# Designing a three-helix minibinder against a LUD domain-containing protein

The target is a LUD domain-containing protein from an Anaerolineae bacterium.

Target sequence: MKPVISETLIHIFLKNLEALGASWELEANPIAARLALLRYLQELKRPEILAWRPEALPLPGLAEAMAGIGLTLIPTQRRNLNPNLLVGLTSADAALADTGSLVLHLQEGRSWLPGLITLHHVALLPLDRLFPDMAAWRRAWMRTRPQDLASTLIITGPSRADDIELHPHRGMFGPGRQHVILYHASGQT

Starting binder, the first working design: MNFKSFKEVLEFIRNLHKNAKDSDDAYLLKVLYKEAEKIFKMGLSDEEKFKKMYEAIRKAIKDMSKQ

Predicted starting complex, target first:
Amino acid sequence: MKPVISETLIHIFLKNLEALGASWELEANPIAARLALLRYLQELKRPEILAWRPEALPLPGLAEAMAGIGLTLIPTQRRNLNPNLLVGLTSADAALADTGSLVLHLQEGRSWLPGLITLHHVALLPLDRLFPDMAAWRRAWMRTRPQDLASTLIITGPSRADDIELHPHRGMFGPGRQHVILYHASGQT
Amino acid sequence: MNFKSFKEVLEFIRNLHKNAKDSDDAYLLKVLYKEAEKIFKMGLSDEEKFKKMYEAIRKAIKDMSKQ
């Protein structure tokens, strides 16, 4: 019998994501999540993807897998940047079900750029990183990494698309689209 | 993100800059914070300041790739 709180928590998060105008896919395991990610990125028809460095992403071998289907993972580094990279790829270090928010801990290899500067933010979320609310997340985080709270970015949904289309400067720190690929991190579930 | 005023943009960039841990982020945010301070002091509407900041962000990203 599956835990009722776990299924309820996912449902709340997905409902709030949809209310924010974000889209999502829910996958049974990391292999399925990887396949879902590759299919989704390929359908965007944008071959260059601005991303966190591969070692900061929770699925191994993504740069190689992407290259195998004609996509290029562009790690966020000075010489790799250009303002026309339209798709950004990150993970989320946590998610908050009550608000539909993604929590990104910024650090070397985990830039703010793919999540805030691109028009289309794609995020990988292992489900063991889902929390009911900020208080629960902060309690868990304070026990393990209290010094990292200052470098935390919280993203709550995409920017409104009509504002961006007419006034692109109004979306300068927020993607016009957000897509979240959630997955059970354990292959046993 | 929807900012109500350019002051909110300035404070957002200031906080990112202050807490940046990625070396390339730190460099870019230093540039952007200086630009945001300059724009904030202009006698322009918030909408005009947003446009200038948007252009400054795109220019800074482009310039950063050349270094």

Both the structures and the verdicts on binding below are computed from predicted complexes; nothing has been measured.

## Helix 3 beside the Pro83 and His169 loops

Problem: Arg58 sits on the binder's helix 3. What happens when its long, charged side chain becomes a shorter, greasy one, in R58L?

Solution: R58L is expected to bind about as well as the working design, which stays unchanged. Arg58 hydrogen-bonds to the backbone of target Pro83 and to target Asn84, and packs against Pro83. Leu58 only grazes Pro83. Binder Asp22 also loses its salt bridge to target Arg53. The contacts don't explain why so little changes.

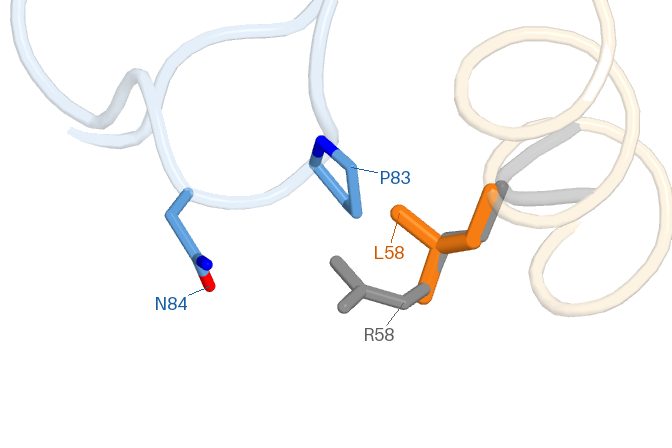
Close-up of R58L with target Pro83 and Asn84; the old side chain is gray, the new one orange and the target blue. Here and below, any dashes link polar atoms that lie close in one sampled model; some don't hold up in repeat predictions, and the text doesn't count them.

Problem: Lys51 lies on the same helix. Does trading its charge for a hydrophobic side chain, in K51L, matter?

Solution: Little change is predicted for K51L, and the working design stands. Lys51 packs on target His169, whereas Leu51 makes only slight contact with target Pro168. Neither side chain is deeply engaged, which may be why the swap costs so little.

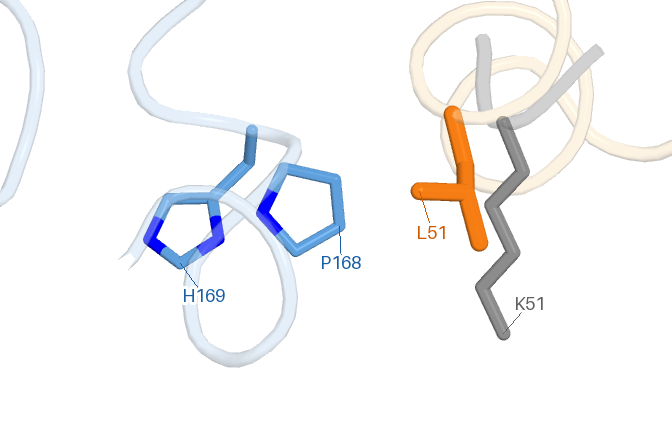
Close-up of K51L with target Pro168 and His169.

Problem: Can a large aromatic ring replace the arginine at position 58, in R58W?

Solution: R58W is expected to be neither a stronger nor a weaker binder, so it is not kept. Trp58 gives up the hydrogen bonds to target Pro83 and Asn84 but packs on Pro83 and Ile117. Nearby, binder Ile61 loses its packing on Pro83. Since leucine also holds level here, the arginine's hydrogen bonds are probably not decisive by themselves.

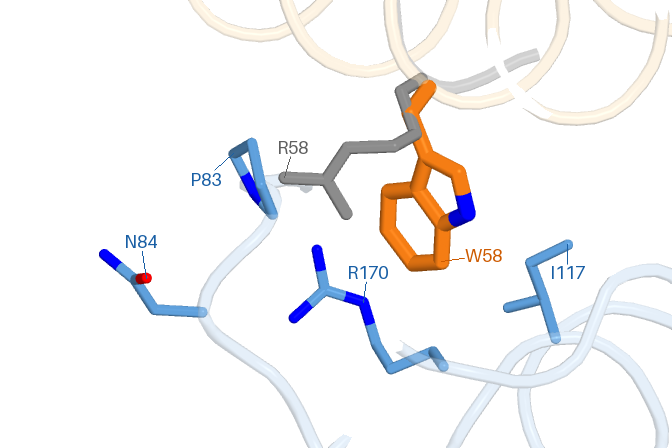
Close-up of R58W with target Pro83, Asn84, Ile117 and Arg170.

Problem: What if that tryptophan comes with three more substitutions, in D22E/Y27E/F50I/R58W? Asp22 is in the loop before helix 2, Tyr27 on helix 2 and Phe50 on helix 3.

Solution: This variant is expected to be a much weaker binder, and the working design is retained. In that design, Asp22 forms a salt bridge with target Arg53 and hydrogen-bonds to the backbone of Gly109, Tyr27 packs on target Arg78, and Phe50 lightly touches His169 and Met172. The variant's placement on the target is too uncertain to read new contacts. R58W alone is neutral, so the trouble probably involves the other substitutions or the combination.

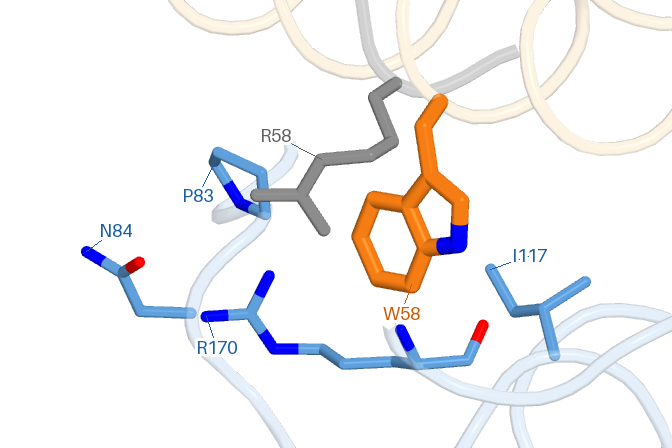
Close-up of R58W within D22E/Y27E/F50I/R58W, with target Pro83, Asn84, Ile117 and Arg170.

## Helix 1 beside Ala150

Problem: Asn19 is near the end of helix 1. What does a branched, greasy side chain do there, in N19I?

Solution: N19I is expected to be a stronger binder and becomes the working design. Asn19 packs on target Ala150 and hydrogen-bonds to its backbone. Ile19 gives up that bond and packs on target Leu106, Ser151 and Leu153. A hydrophobic side chain likely suits the two leucines better than a polar one.

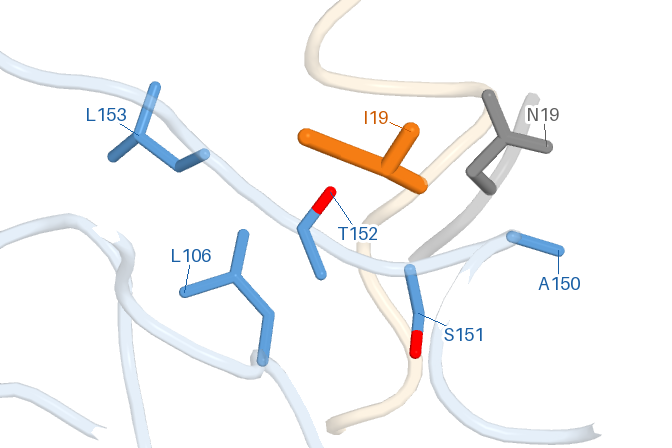
Close-up of N19I with target Leu106, Ala150, Ser151, Thr152 and Leu153.

## Helix 2 facing Ser111 and Trp112

Problem: Asp25 is on helix 2. Can a small hydrophobic residue take its place, in D25V?

Solution: D25V is predicted to bind far more weakly, so Asp25 stays. Its side chain hydrogen-bonds to target Ser111 and to the backbone of target Trp112, and packs on both. Val25 packs on target Leu113 instead. Valine's side chain cannot hydrogen-bond, which probably accounts for much of the loss.

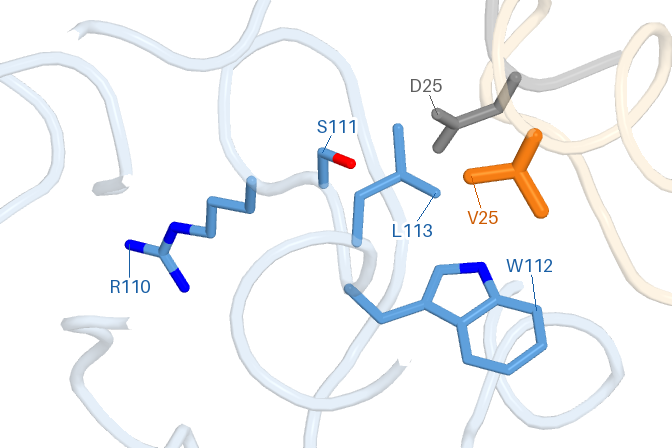
Close-up of D25V with target Arg110, Ser111, Trp112 and Leu113.

Problem: Would a polar but longer and uncharged side chain serve at this position, in D25Q?

Solution: D25Q is expected to be a weaker binder, and Asp25 is kept. Gln25 still packs on target Ser111 and Trp112, and adds Leu113, but both hydrogen bonds disappear. Binder Asp22 and Asp24 also lose theirs to the backbones of target Gly109 and Arg78. The greater length of glutamine may spoil the fit.

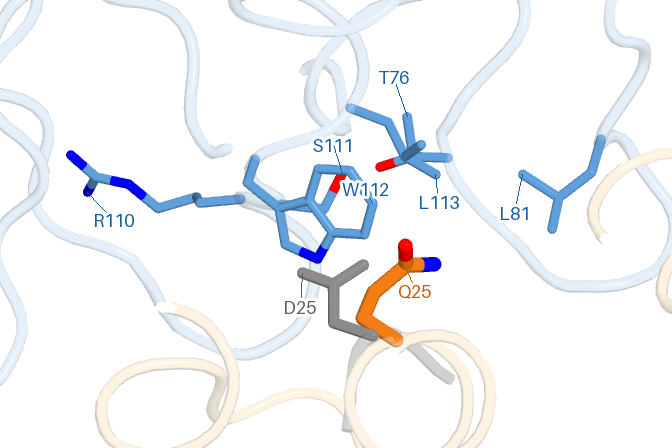
Close-up of D25Q with target Thr76, Leu81, Arg110, Ser111, Trp112 and Leu113.

## Helix 3 from Met172 to Leu81

Problem: Tyr54 is midway along helix 3. Does its hydroxyl matter, as tested by Y54F?

Solution: With Y54F, predicted binding is about level, and the working design is unchanged. Tyr54 packs on target Pro168 and His169; Phe54 packs on His169 and Met172. The aromatic ring remains, and the hydroxyl had no modelled hydrogen bond to lose.

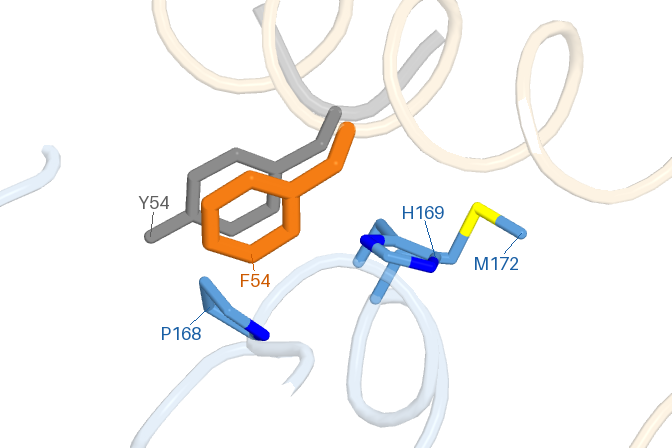
Close-up of Y54F with target Pro168, His169 and Met172.

Problem: What do four substitutions along helix 3 do together, in F50K/K62E/M64F/S65A?

Solution: The variant is expected to be a stronger binder, and all four substitutions join the working design. Each new side chain keeps its predecessor's neighbors: residue 50 packs on target Met172, 62 on Pro83, 64 on Arg78 and Leu81, and 65 on Leu81. Elsewhere, binder Ile61 gains target Ile117, while Glu47 loses its salt bridge to target Arg170. These contacts don't explain the gain, nor show which substitution matters.

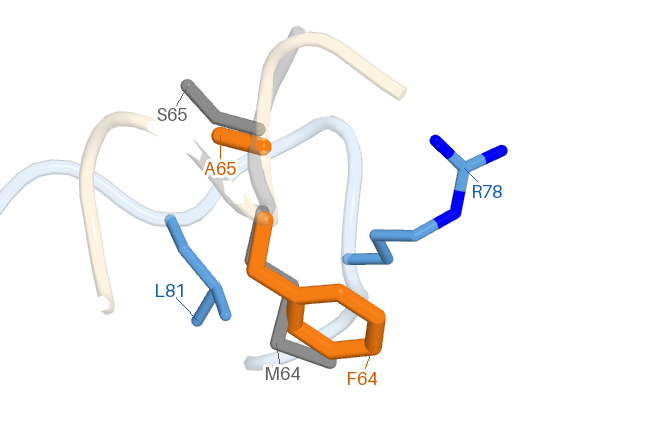
Close-up of M64F and S65A with target Arg78 and Leu81.

## From the N-terminal loop across the helices

Problem: Ser5 is in the loop before helix 1. Does a larger polar residue change anything, in S5N?

Solution: S5N is predicted to be no better or worse in any clear way, and is not carried forward. Neither Ser5 nor Asn5 has a lasting target contact, which fits the flat result.

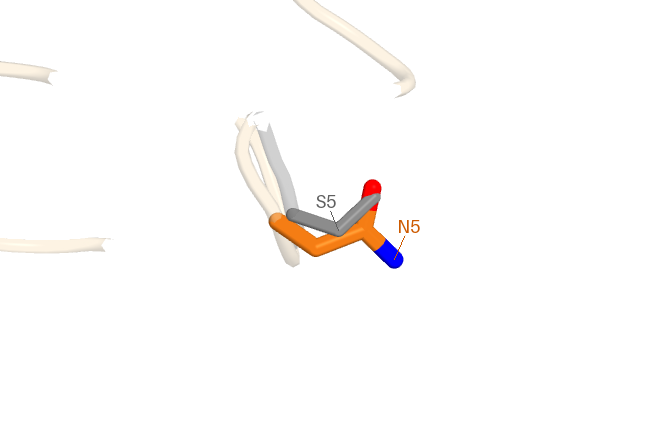
Close-up of S5N, with no target residue close enough to be drawn.

Problem: How does the binder respond to K21E/S23A/D25T/R58G, which touches the loop before helix 2, helix 2 itself and helix 3?

Solution: Predicted binding is much weaker, and none of the four is kept. Beforehand, Lys21 packs on target Leu106, Gln107 and Ser151, Ser23 grazes Glu108, and Asp25 and Arg58 make their hydrogen bonds to the target. The new complex is not predicted clearly enough to compare. Losing Asp25 may contribute, given the two single substitutions there, but the shares cannot be separated.

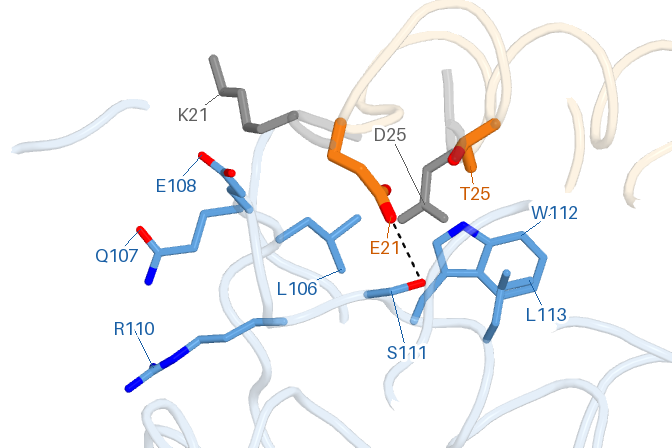
Close-up of K21E and D25T with target Leu106, Gln107, Glu108, Arg110, Ser111, Trp112 and Leu113.

Problem: Met53 lies on helix 3. Can a polar side chain of similar length replace it, in M53Q?

Solution: M53Q is expected to be a much weaker binder, so Met53 remains. Both residues pack on target Met172, but the binder settles in a different pose. Polar glutamine is probably a poorer partner for that greasy methionine.

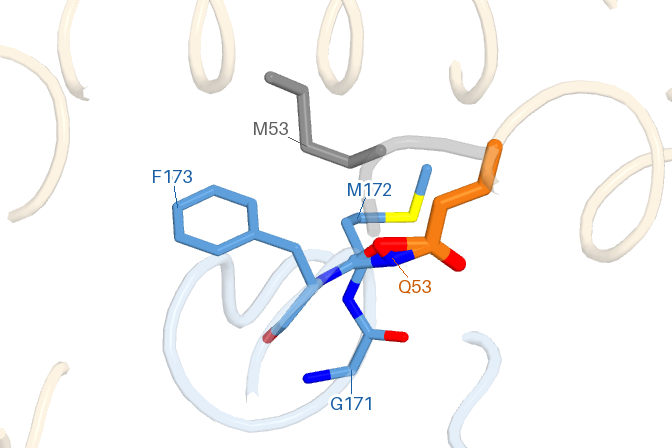
Close-up of M53Q with target Gly171, Met172 and Phe173, the old binder laid onto the new pose.

Problem: What follows from L16F/D25R/K50G/F64Y, spread over all three helices?

Solution: A far weaker binder is predicted, and the working design holds. There, Leu16 packs on target Trp112, Leu116 and Leu153, Asp25 bonds to Ser111 and Trp112, Lys50 packs on Met172, and Phe64 packs on Arg78 and Leu81. No reliable arrangement emerges for the variant. Reversing the charge at position 25 may hurt, though the other changes are not ruled out.

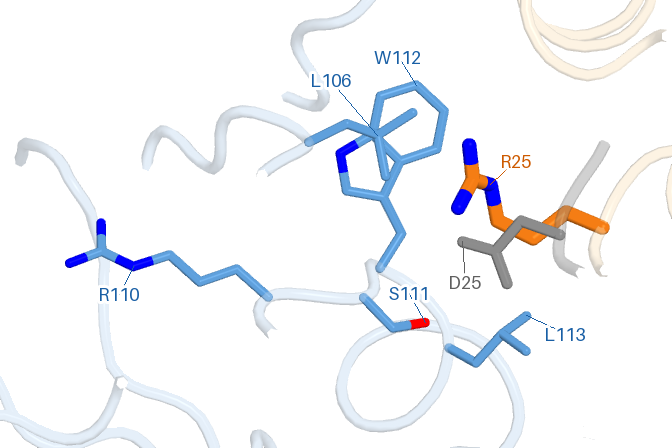
Close-up of D25R with target Leu106, Arg110, Ser111, Trp112 and Leu113.

Problem: What if side chains are trimmed and a charge is removed, in F12L/D22N/L29A/F64L?

Solution: This variant is expected to bind much more weakly and is dropped. Phe12 packs on target Leu116 and Phe173, but Leu12 has no stable contact. Asn22 loses the salt bridge to Arg53 and the bond to the Gly109 backbone, and Ala29 hardly reaches Trp112. Leu64 keeps Arg78 and Leu81. Smaller side chains and a missing charge plausibly add up, without a clear single cause.

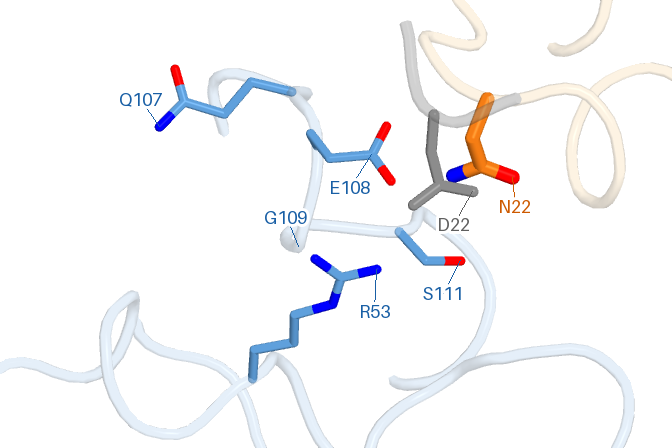
Close-up of D22N with target Arg53, Gln107, Glu108, Gly109 and Ser111.

## The end of helix 3 and the start of helix 2

Problem: Phe64 is near the end of helix 3. Is there room for a bigger aromatic, in F64W?

Solution: F64W is predicted to be a much weaker binder, so Phe64 stays. Both rings pack on target Arg78 and Leu81, so the contacts don't explain the drop; tryptophan's extra bulk is one possible cause.

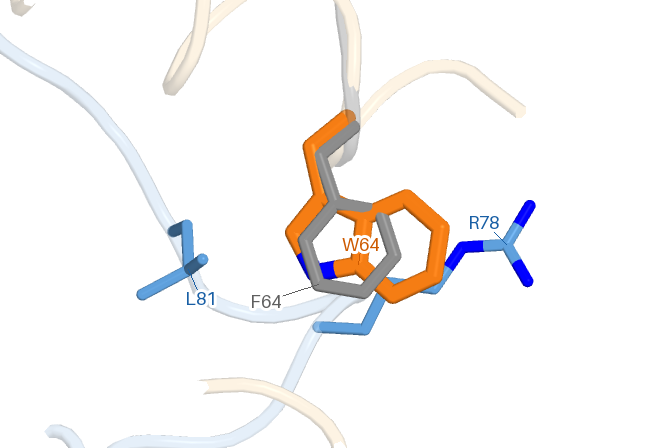
Close-up of F64W with target Arg78 and Leu81.

Problem: What does K21E/L29W/Y54H/E62Q do, with changes in the loop before helix 2, on helix 2 and on helix 3?

Solution: Much weaker binding is expected, and the working design is unchanged. Glu21 loses Lys21's packing on target Leu106, Gln107 and Ser151. Residue 29 moves from Trp112 to Leu113, Leu116 and Phe173, and residue 54 from His167 to His169, while 62 stays on Pro83. The whole binder shifts, and Phe3 leaves Phe173. Tryptophan's size at position 29 may contribute, but this cannot be isolated.

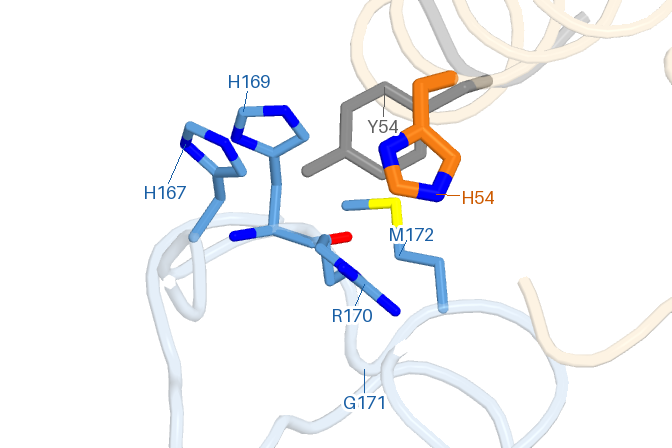
Close-up of Y54H with target His167, His169, Arg170, Gly171 and Met172.

Problem: Ala26 is on helix 2. What does a larger hydrophobic residue do there, in A26I?

Solution: A26I is expected to be a stronger binder and joins the working design. Neither alanine nor isoleucine has a steady target contact, so the interface doesn't explain the gain. It may arise within the binder itself.

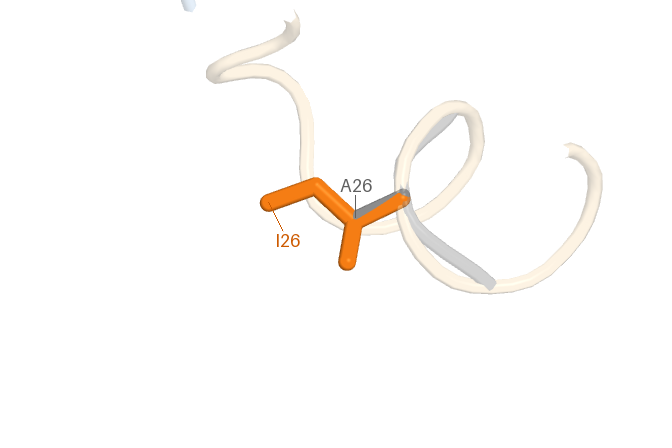
Close-up of A26I, with no target residue close enough to be drawn.

Problem: How well are K21H/L29M/M53H/I57V tolerated together?

Solution: They are expected to give a much weaker binder, and the working design is kept. His21 holds target Leu106 and Gln107 and hydrogen-bonds to the latter's backbone, and Met29 keeps Trp112. But His53 moves from Met172 to Phe173, and Val57 loses both of those residues. A polar residue at 53 and a smaller one at 57 probably suit this greasy patch less well.

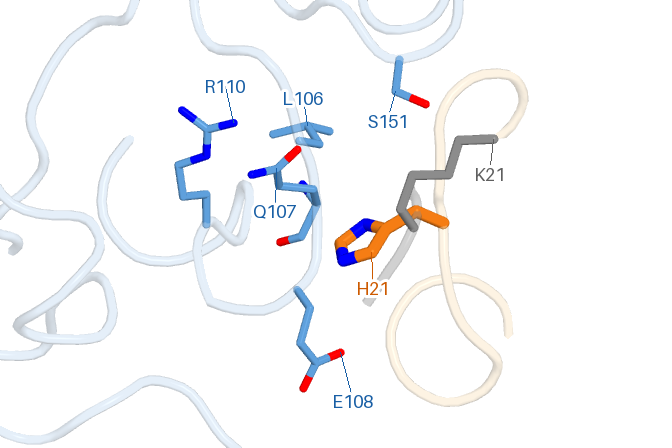
Close-up of K21H with target Leu106, Gln107, Glu108, Arg110 and Ser151.

## What this target wants from a binder

The best design overall carries N19I, A26I, F50K, K62E, M64F and S65A, and is expected to be a much stronger binder than the starting one.

Final sequence: MNFKSFKEVLEFIRNLHKIAKDSDDIYLLKVLYKEAEKIFKMGLSDEEKKKKMYEAIRKAIEDFAKQ

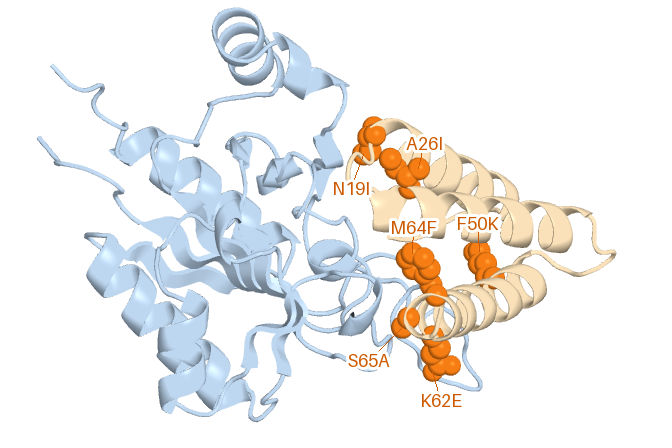
The whole final complex, target pale blue and binder pale orange, with the changed side chains as orange spheres.

The predictions favor an acid at binder position 25, short enough to hydrogen-bond with target Ser111 and the Trp112 backbone; valine and glutamine both lose out. They favor a greasy residue at 19, against target Leu106 and Leu153, and methionine at 53, against Met172. Phenylalanine at 64 belongs to a successful group, and tryptophan there is best avoided.

Other lessons are looser. Keeping Phe12, Leu29 and Ile57 hydrophobic and full-sized, and keeping Asp22 for target Arg53, looks prudent, but these positions changed only in groups. Positions 51, 54 and 58 tolerate some substitutions, so they are gentler places to explore. Isoleucine at 26 is favored too, a reminder that a useful change need not touch the target.